Q: Which surface of the target, a DUF3168 domain-containing protein from Clostridium, does this nanobody cover?

Target: MDIIELVAESLEPLNLDVIYGWYDKNLNDTHITYLEFDNSEGEFANDEATTEEHYITVDLWTKDSSEVTILKKEIKRLLKLGGFFYQDGADQTEPQTDGSILFHITTRWLYEENL

Starting nanobody: QLQLQESGPGLVKPSETLSLTCTVSGGPVLTIFSLLGWIRQPPGKGLEWIGHINKSGKTRYNPSLENRVTISVDTSKNQFSLKLSSVTAADTAVYYCARMEWDELLLQVKMVRGQGTLVTVSS

In silico complex, binder last:
């Protein structure tokens, strides 16, 4: 299964917009964006690579501070169930021109695909 | 400081191919932590993601455009490019090149974007 589809399927229970690629801060509600970075240079034996490592960032965007802790916890639970390994992350705030605060929760995940 | 600058024709005829180049200065065009991509903003609308390419040459394109888009990198010139085929008036937009990078110290995705270039599709 494509890793991009696997992230979307894993997060389906949240009933949120889950969007691959460039994040759009103009979405009117809480949403999730995700990106795959190719960080693997591959372990090279003389013959062949045996695994492919996929590094995925999953970002939560919300203006509702009461949702932050709950949704972060659920995202982590669902991705772990989907076979993703949590690596690291950061919580940020982005002041908006209208005076509101945009909460931006970044998590980074590893998925090991056997070749 | 890393900087991105778009270049290419500002006017393209319908059915032709839109071709833009992004020149990167102040650092390498790609690292293992980066994605090179294109976004656009049609008049009066929000930003729309076109696609990106990584260091290994793997591309991802917006599904609404995927049959018409090619993104490529020329590391010898520190440049990457966009080709969008079979354009129509709906492809009129300000086009931005962008570099997204995972910052291992801050644990966040950062974006550096060019100033943008208007491309008008008109006969």
């Amino acid at each position: 299964m494509d890793i991009i589809e696997l992230v979307a399927e894993s997060l389906e229970p949240l009933n949120l917009d889950v969007i691959y690629g460039w994040y759009d801060k103009n979405l009117n509600d809480t949403h999730i964006t995700y990106l795959e970075f190719d960080n693997s240079e591959g372990e090279f034996a003389n013959d062949e690579a045996t695994t492919e490592e996929h590094y995925i960032t999953v970002d939560l965007w919300t203006k509702d501070s009461s949702e932050v802790t709950i949704l972060k916890k659920e995202i982590k639970r669902l991705l772990k169930l989907g076979g993703f390994f949590y690596q690291d992350g950061a919580d940020q705030t982005e002041p908006q021109t209208d005076g509101s605060i945009l909460f931006h929760i970044t998590t980074r995940w590893l998925y090991e695909e056997n070749l | 400081q890393l900087q991105l600058q778009e270049s290419g024709p500002g006017l393209v005829k319908p059915s032709e191919t839109l071709s833009l180049t992004c020149t990167v200065s102040g650092g390498p065009v790609l690292t293992i932590f980066s994605l090179l991509g294109w976004i656009r903003q049609p008049p009066g609308k929000g930003l729309e993601w076109i696609g990106h390419i990584n260091k290994s040459g793997k591309t991802r394109y917006n599904p609404s455009l995927e049959n018409r888009v090619t993104i490529s990198v020329d590391t010898s010139k520190n440049q990457f490019s966009l080709k969008l085929s079979s354009v129509t008036a709906a492809d009129t937009a300000v086009y931005y090149c962008a570099r997204m990078e995972w910052d291992e110290l801050l644990l966040q995705v950062k974006m550096v974007r060019g100033q943008g270039t208007l491309v008008t599709v008109s006969s």

A: It lies across several strands and a neighbouring loop, where aromatic side chains mix with acidic and polar ones. All structures and binding outcomes here are computed, not measured. Numbering runs sequentially along each chain, without an antibody scheme. Each step alters the best nanobody so far, called the reference.

Q: What does K58Q do in CDR2, where the lysine has no lasting contact with the target?

A: It is predicted to be tolerated, with binding about unchanged, and the reference stays. The glutamine hydrogen-bonds to target N39, and binder N54 to the backbone of target F37, apparently for little net benefit.

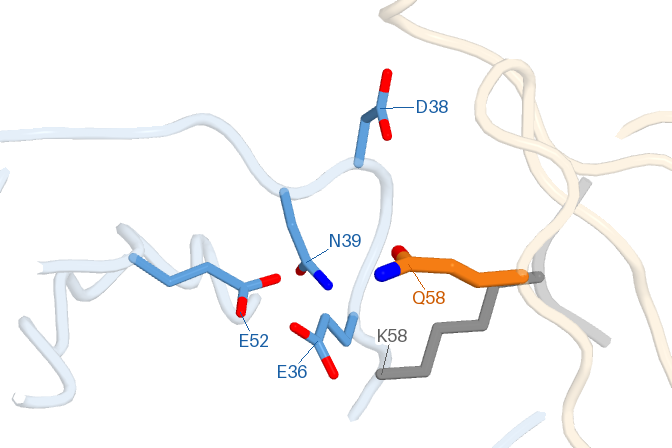
K58Q, with the old side chain gray, the new one orange, and target E36, D38, N39 and E52 blue. The close-ups each come from a single predicted structure, whose polar contacts are dashed; some don't hold up in repeat predictions, and the text doesn't count them.

Q: And F33V+R60D+M111W? R60 in CDR2 forms salt bridges with target D2 and E36, while F33 and M111 graze target F37 and W22, respectively.

A: The set is predicted to be severely damaging, and no reliable binding arrangement emerges. Aspartate may repel the arginine's acidic partners, though its effect is not isolated.

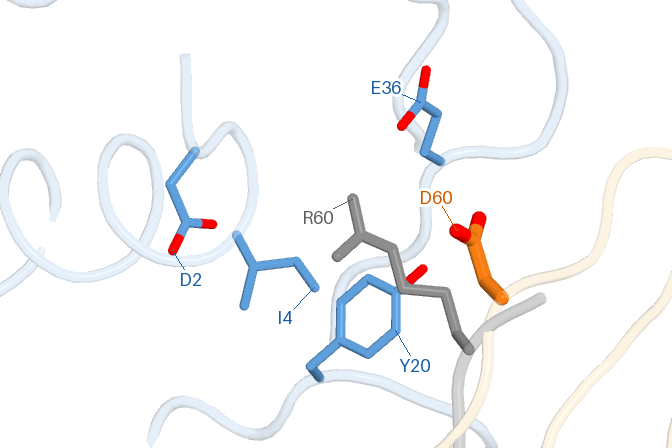
R60D with target D2, I4, Y20 and E36.

Q: What about E101D+M111E in CDR3? E101 has no stable partner, and M111 only brushes target W22.

A: This variant is predicted to bind more tightly and becomes the reference. E111 rests against target W22, and D101 lightly meets target F37. The fuller tryptophan contact may help, but either substitution could be responsible.

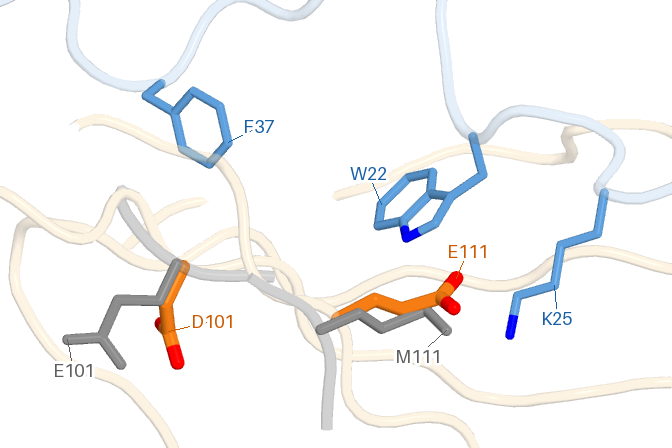
E101D+M111E with target W22, K25 and F37.

Q: What if E111L replaces that glutamate against target W22?

A: Predicted binding is far weaker, with no dependable placement. Methionine allows a defined complex, so leucine's branched shape may matter along with the lost charge.

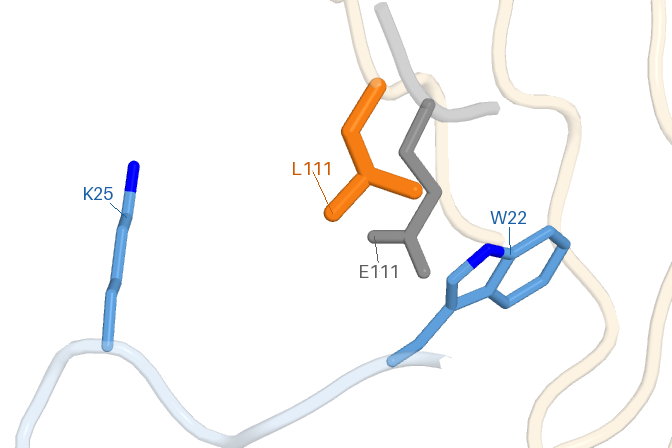
E111L beside target W22 and K25.

Q: How does I32Y+L35Y+V109Y fare? In CDR1, I32 lacks a steady contact and L35 touches target W22, L35 and F37. In CDR3, V109 meets target F37 and T57.

A: It is predicted to be highly damaging, leaving the binder's position uncertain. Tyrosine may be too bulky at either contact site.

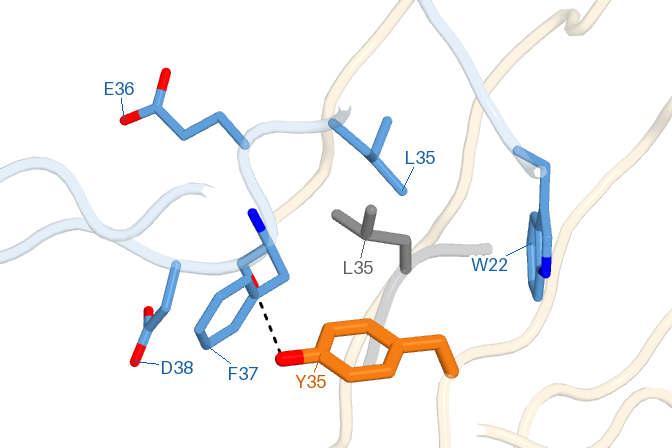
Binder L35Y among target W22, L35 and F37.

Q: What happens with N54S+K58Q+R60Y in CDR2? N54 skims target F37 and N39. K58 touches target N39 and pairs with E36 and E52, while R60 touches target I4 and pairs with D2 and E36.

A: This step is predicted to be strongly advantageous, and all three substitutions enter the reference. The binder shifts: Y60 lies against target E36 and D38 and hydrogen-bonds to N39, S54 bonds to target D38, and Q58 touches target N39. Binder H52 trades its hydrogen bond with target Y20 for one to the target E36 backbone. A close fit along this strand seems worth more than the salt bridges.

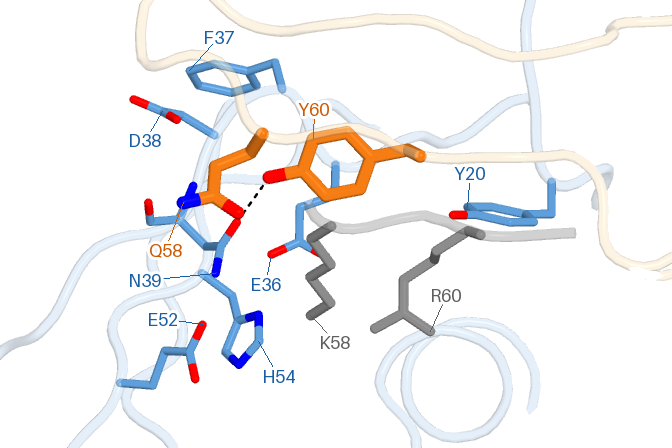
K58Q+R60Y with target E36, F37, D38 and N39.

Q: And G37F+S54R+E111I? Binder G37 grazes target W22, S54 bonds to target D38, and E111 now hydrogen-bonds to target W22 and Y23.

A: The variant is predicted to bind much more weakly and cannot be placed reliably. Crowding by two larger side chains, or the loss of the glutamate's bonds, could explain it.

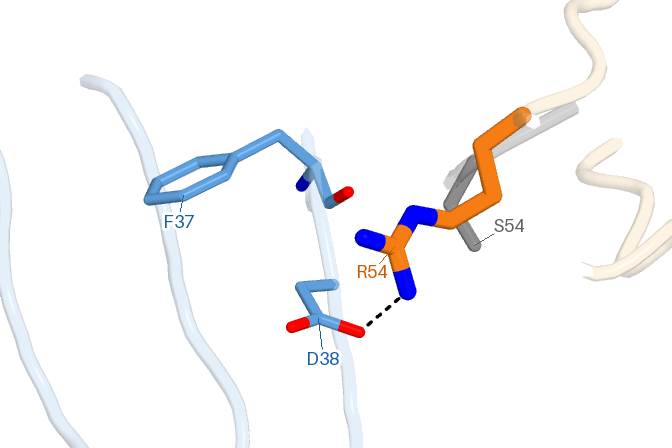
S54R near target F37 and D38.

Q: What of L36V+H52M+E111I? Binder L36 brushes target W22, H52 touches target W22 and L35 besides its backbone bond, and E111 bonds to target W22 and Y23.

A: Again the prediction is severe damage, with no trustworthy arrangement. Methionine and isoleucine cannot reproduce those side-chain hydrogen bonds, which may contribute.

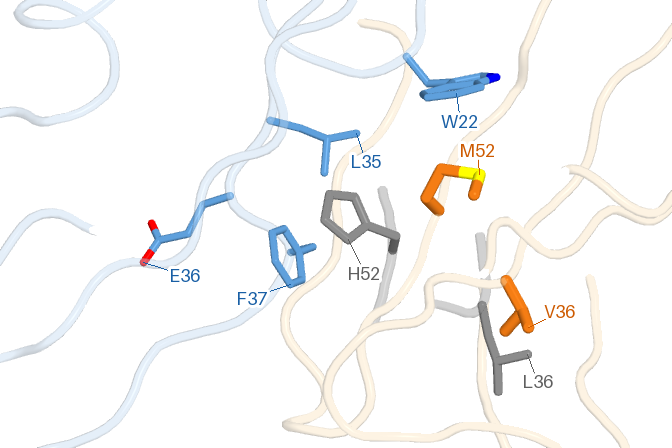
L36V+H52M with target W22, L35, E36 and F37.

Q: What does Y60R do alone, replacing the tyrosine along target E36, D38 and N39?

A: It is predicted to weaken binding greatly. The binder shifts, arginine regains its salt bridges to target D2 and E36, and binder H52 returns to target Y20. This isolates position 60 and suggests that tyrosine holds CDR2 in its favored alignment.

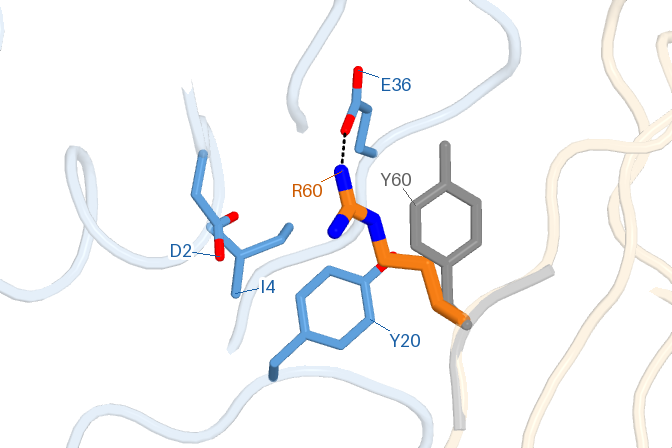
Y60R near target D2, I4, Y20 and E36, with the old binder laid onto the new pose.

Q: How about H52W+M100L+L107Y? H52 contacts target W22, L35 and E36. In CDR3, M100 rests on target W22, and L107 just reaches target G89 and A90.

A: Together they are predicted to be very damaging. W52 keeps target W22 but lacks the backbone bond, L100 meets target W22 and L35, and Y107 covers target D88, G89 and A90. The binder moves, and its L35 and W49 leave target W22, so local gains may come at the expense of the wider fit.

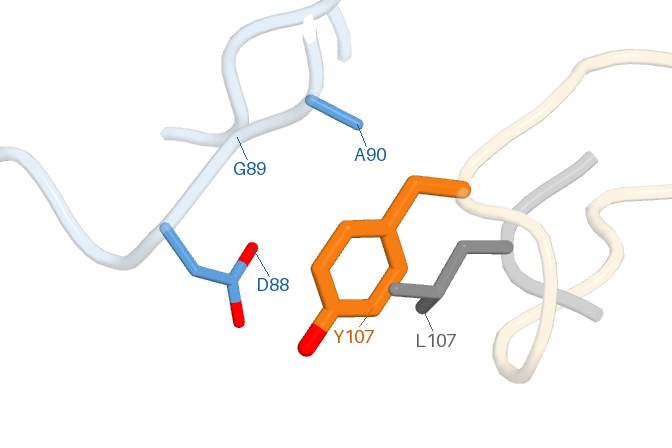
L107Y near target D88, G89 and A90, with the old binder superimposed on the new pose.

Q: And L36V+S54Y+E111I? L36 lightly meets target W22, S54 bonds to target D38, and E111 to target W22 and Y23.

A: Much weaker binding is predicted, without a settled placement. Every set containing E111I behaves this way, as does E111L, which casts suspicion on the isoleucine without clearing its companions.

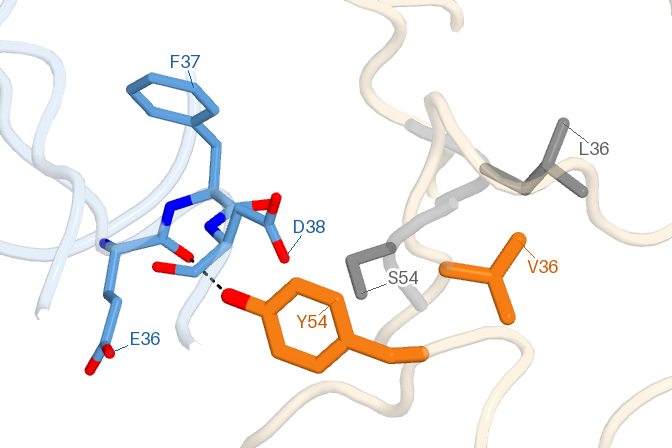
L36V+S54Y with target E36, F37 and D38.

Q: What follows from Q108R+E111A in CDR3, where Q108 lies against target Q92 and E111 holds those same bonds?

A: The pair is predicted to bind more weakly. Binder R108 still touches target Q92, whereas A111 has no lasting contact. The missing glutamate bonds are a plausible cause, though the arginine may share responsibility.

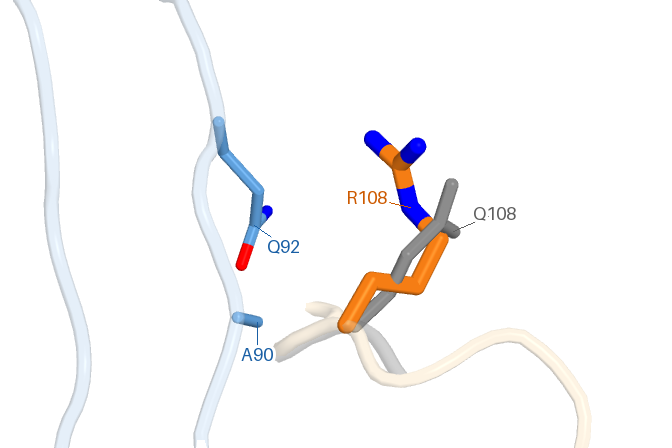
Q108R beside target A90 and Q92.

Q: What about V109D? The valine sits against target T106, and its backbone bonds to target Q92.

A: This substitution is predicted to be strongly damaging. The backbone bond survives, but aspartate lands near target D59, probably exchanging a nonpolar contact for charge repulsion.

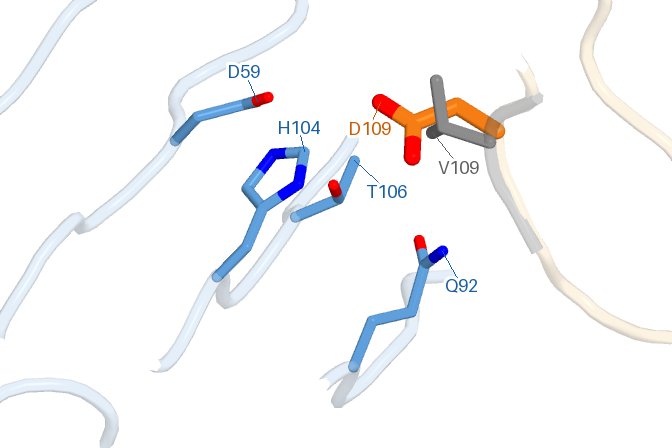
V109D among target D59, Q92, H104 and T106.

Q: How does S54N fare, given the serine's hydrogen bond to target D38?

A: It is predicted to be advantageous and joins the reference. Asparagine bonds to the backbone of target F37, while binder Q58 and Y60 gain bonds to the backbones of target N39 and D38, respectively. The longer amide seems to seat CDR2 better, so the earlier triple substitution probably owes its gain to its other members.

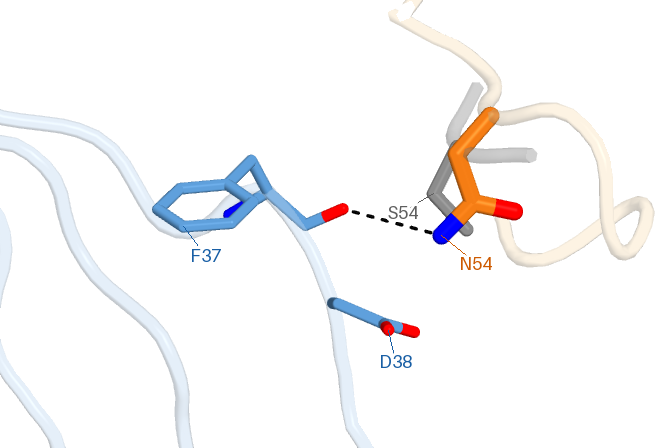
S54N with target F37 and D38.

Q: And L35D in CDR1, where the leucine nestles against target W22 and F37?

A: The nanobody is predicted to bind far more weakly. Aspartate only skims both rings, and is probably too short and too costly to strip of water for this hydrophobic spot.

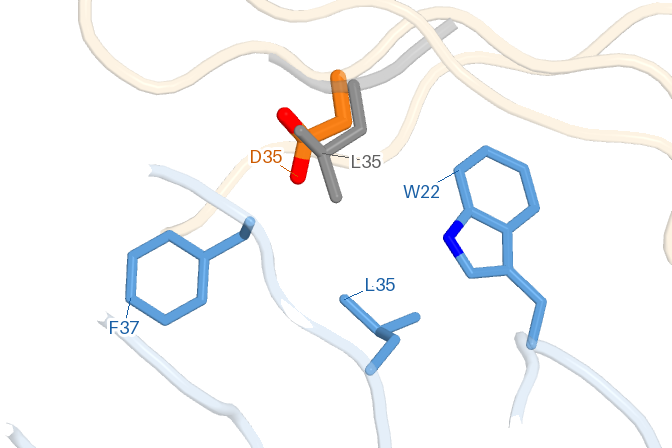
Binder L35D near target W22, L35 and F37.

Q: What does Q58K+Y60R+M100G do? Q58 bonds to target N39, Y60 runs along target E36 through N39, and M100 touches target W22 and Y23.

A: It is predicted to be heavily damaging. K58 forms a salt bridge with target E52, and R60 with target D2 and E36, but G100 scarcely reaches target W22. The binder shifts, and its framework I39 and W49 also leave that tryptophan. Charge pairs apparently cannot replace the lost packing.

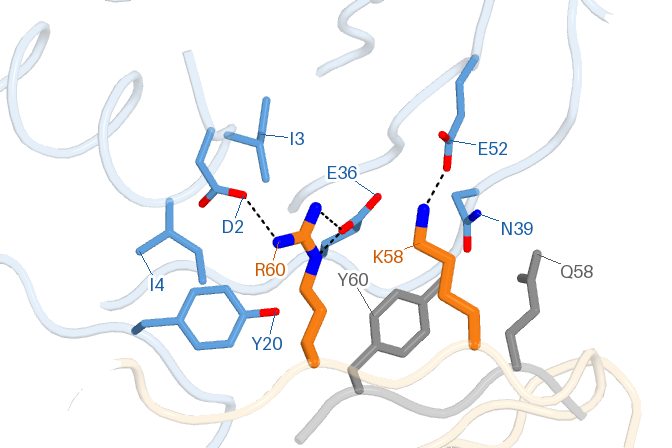
Q58K+Y60R with target D2, E36, N39 and E52.

Q: What of W102S in CDR3? The tryptophan spans target D88, G89, A90 and R108.

A: Predicted binding falls sharply. Serine hydrogen-bonds to target R108, and binder V109 loses target T106. That bond seems a poor exchange for a broad ring lying on the strands.

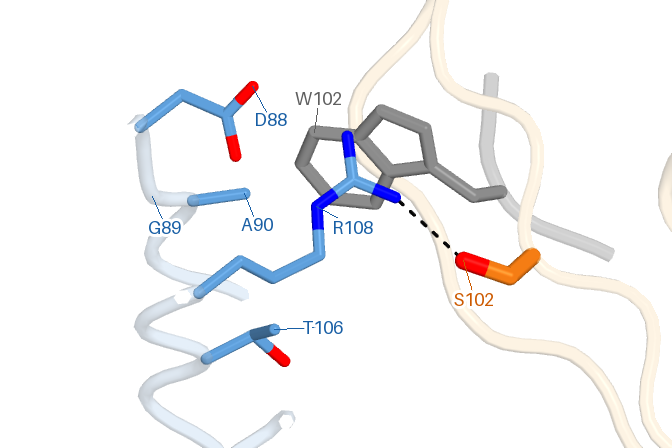
W102S with target D88, G89, A90, T106 and R108.

Q: And N54V, replacing the asparagine bonded to the backbone of target F37?

A: It is predicted to be very damaging. Valine touches target F37, but its side chain cannot hydrogen-bond, and binder Q58 and Y60 lose their recently gained backbone bonds. Since serine and asparagine both fare better, polarity appears to matter here.

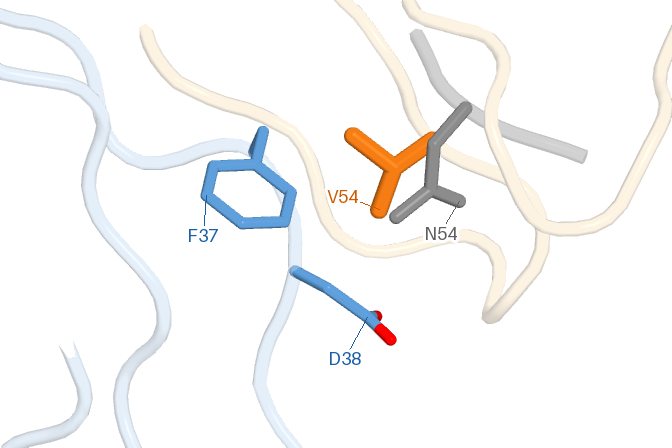
N54V beside target F37 and D38.

Q: Which design ranks highest overall?

A: The one carrying K58Q+R60Y+E101D+M111E, with position 54 back at asparagine. It is predicted to bind far more tightly than the start, and its interface is modelled with confidence.

Final nanobody: QLQLQESGPGLVKPSETLSLTCTVSGGPVLTIFSLLGWIRQPPGKGLEWIGHINKSGQTYYNPSLENRVTISVDTSKNQFSLKLSSVTAADTAVYYCARMDWDELLLQVKEVRGQGTLVTVSS

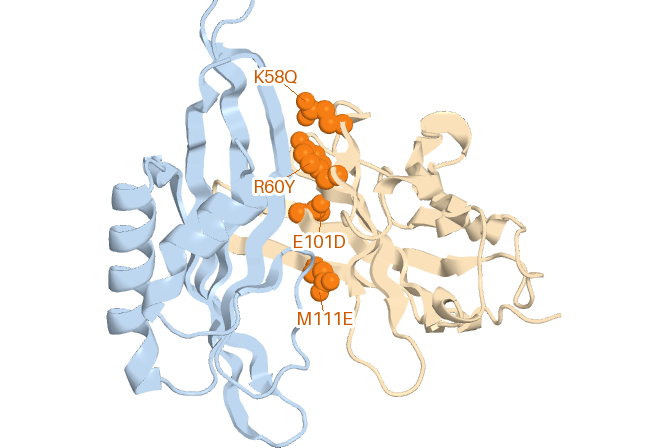
The final complex, with the target pale blue, the binder pale orange, and side chains differing from the start as orange spheres.

Q: What does this target want from a binder?

A: The predictions favor a largely hydrophobic enclosure for target W22, built from binder L35, I39, W49 and M100. At its rim they favor glutamate at binder position 111, which in the final model hydrogen-bonds to target W22 and forms a salt bridge with target K25.

Along target E36 through N39, they favor neutral side chains that bond to the backbone, above all binder Y60 and N54. Binder H52 and Q58 make similar bonds, though no single substitution shows a benefit from either. In CDR3, they favor a broad aromatic at 102 and a compact nonpolar residue at 109.

They disfavor aspartate at binder positions 35 and 109, a small residue at 102, branched hydrophobic residues at 54 and 111, and arginine at 60, even though it forms salt bridges with this acidic surface.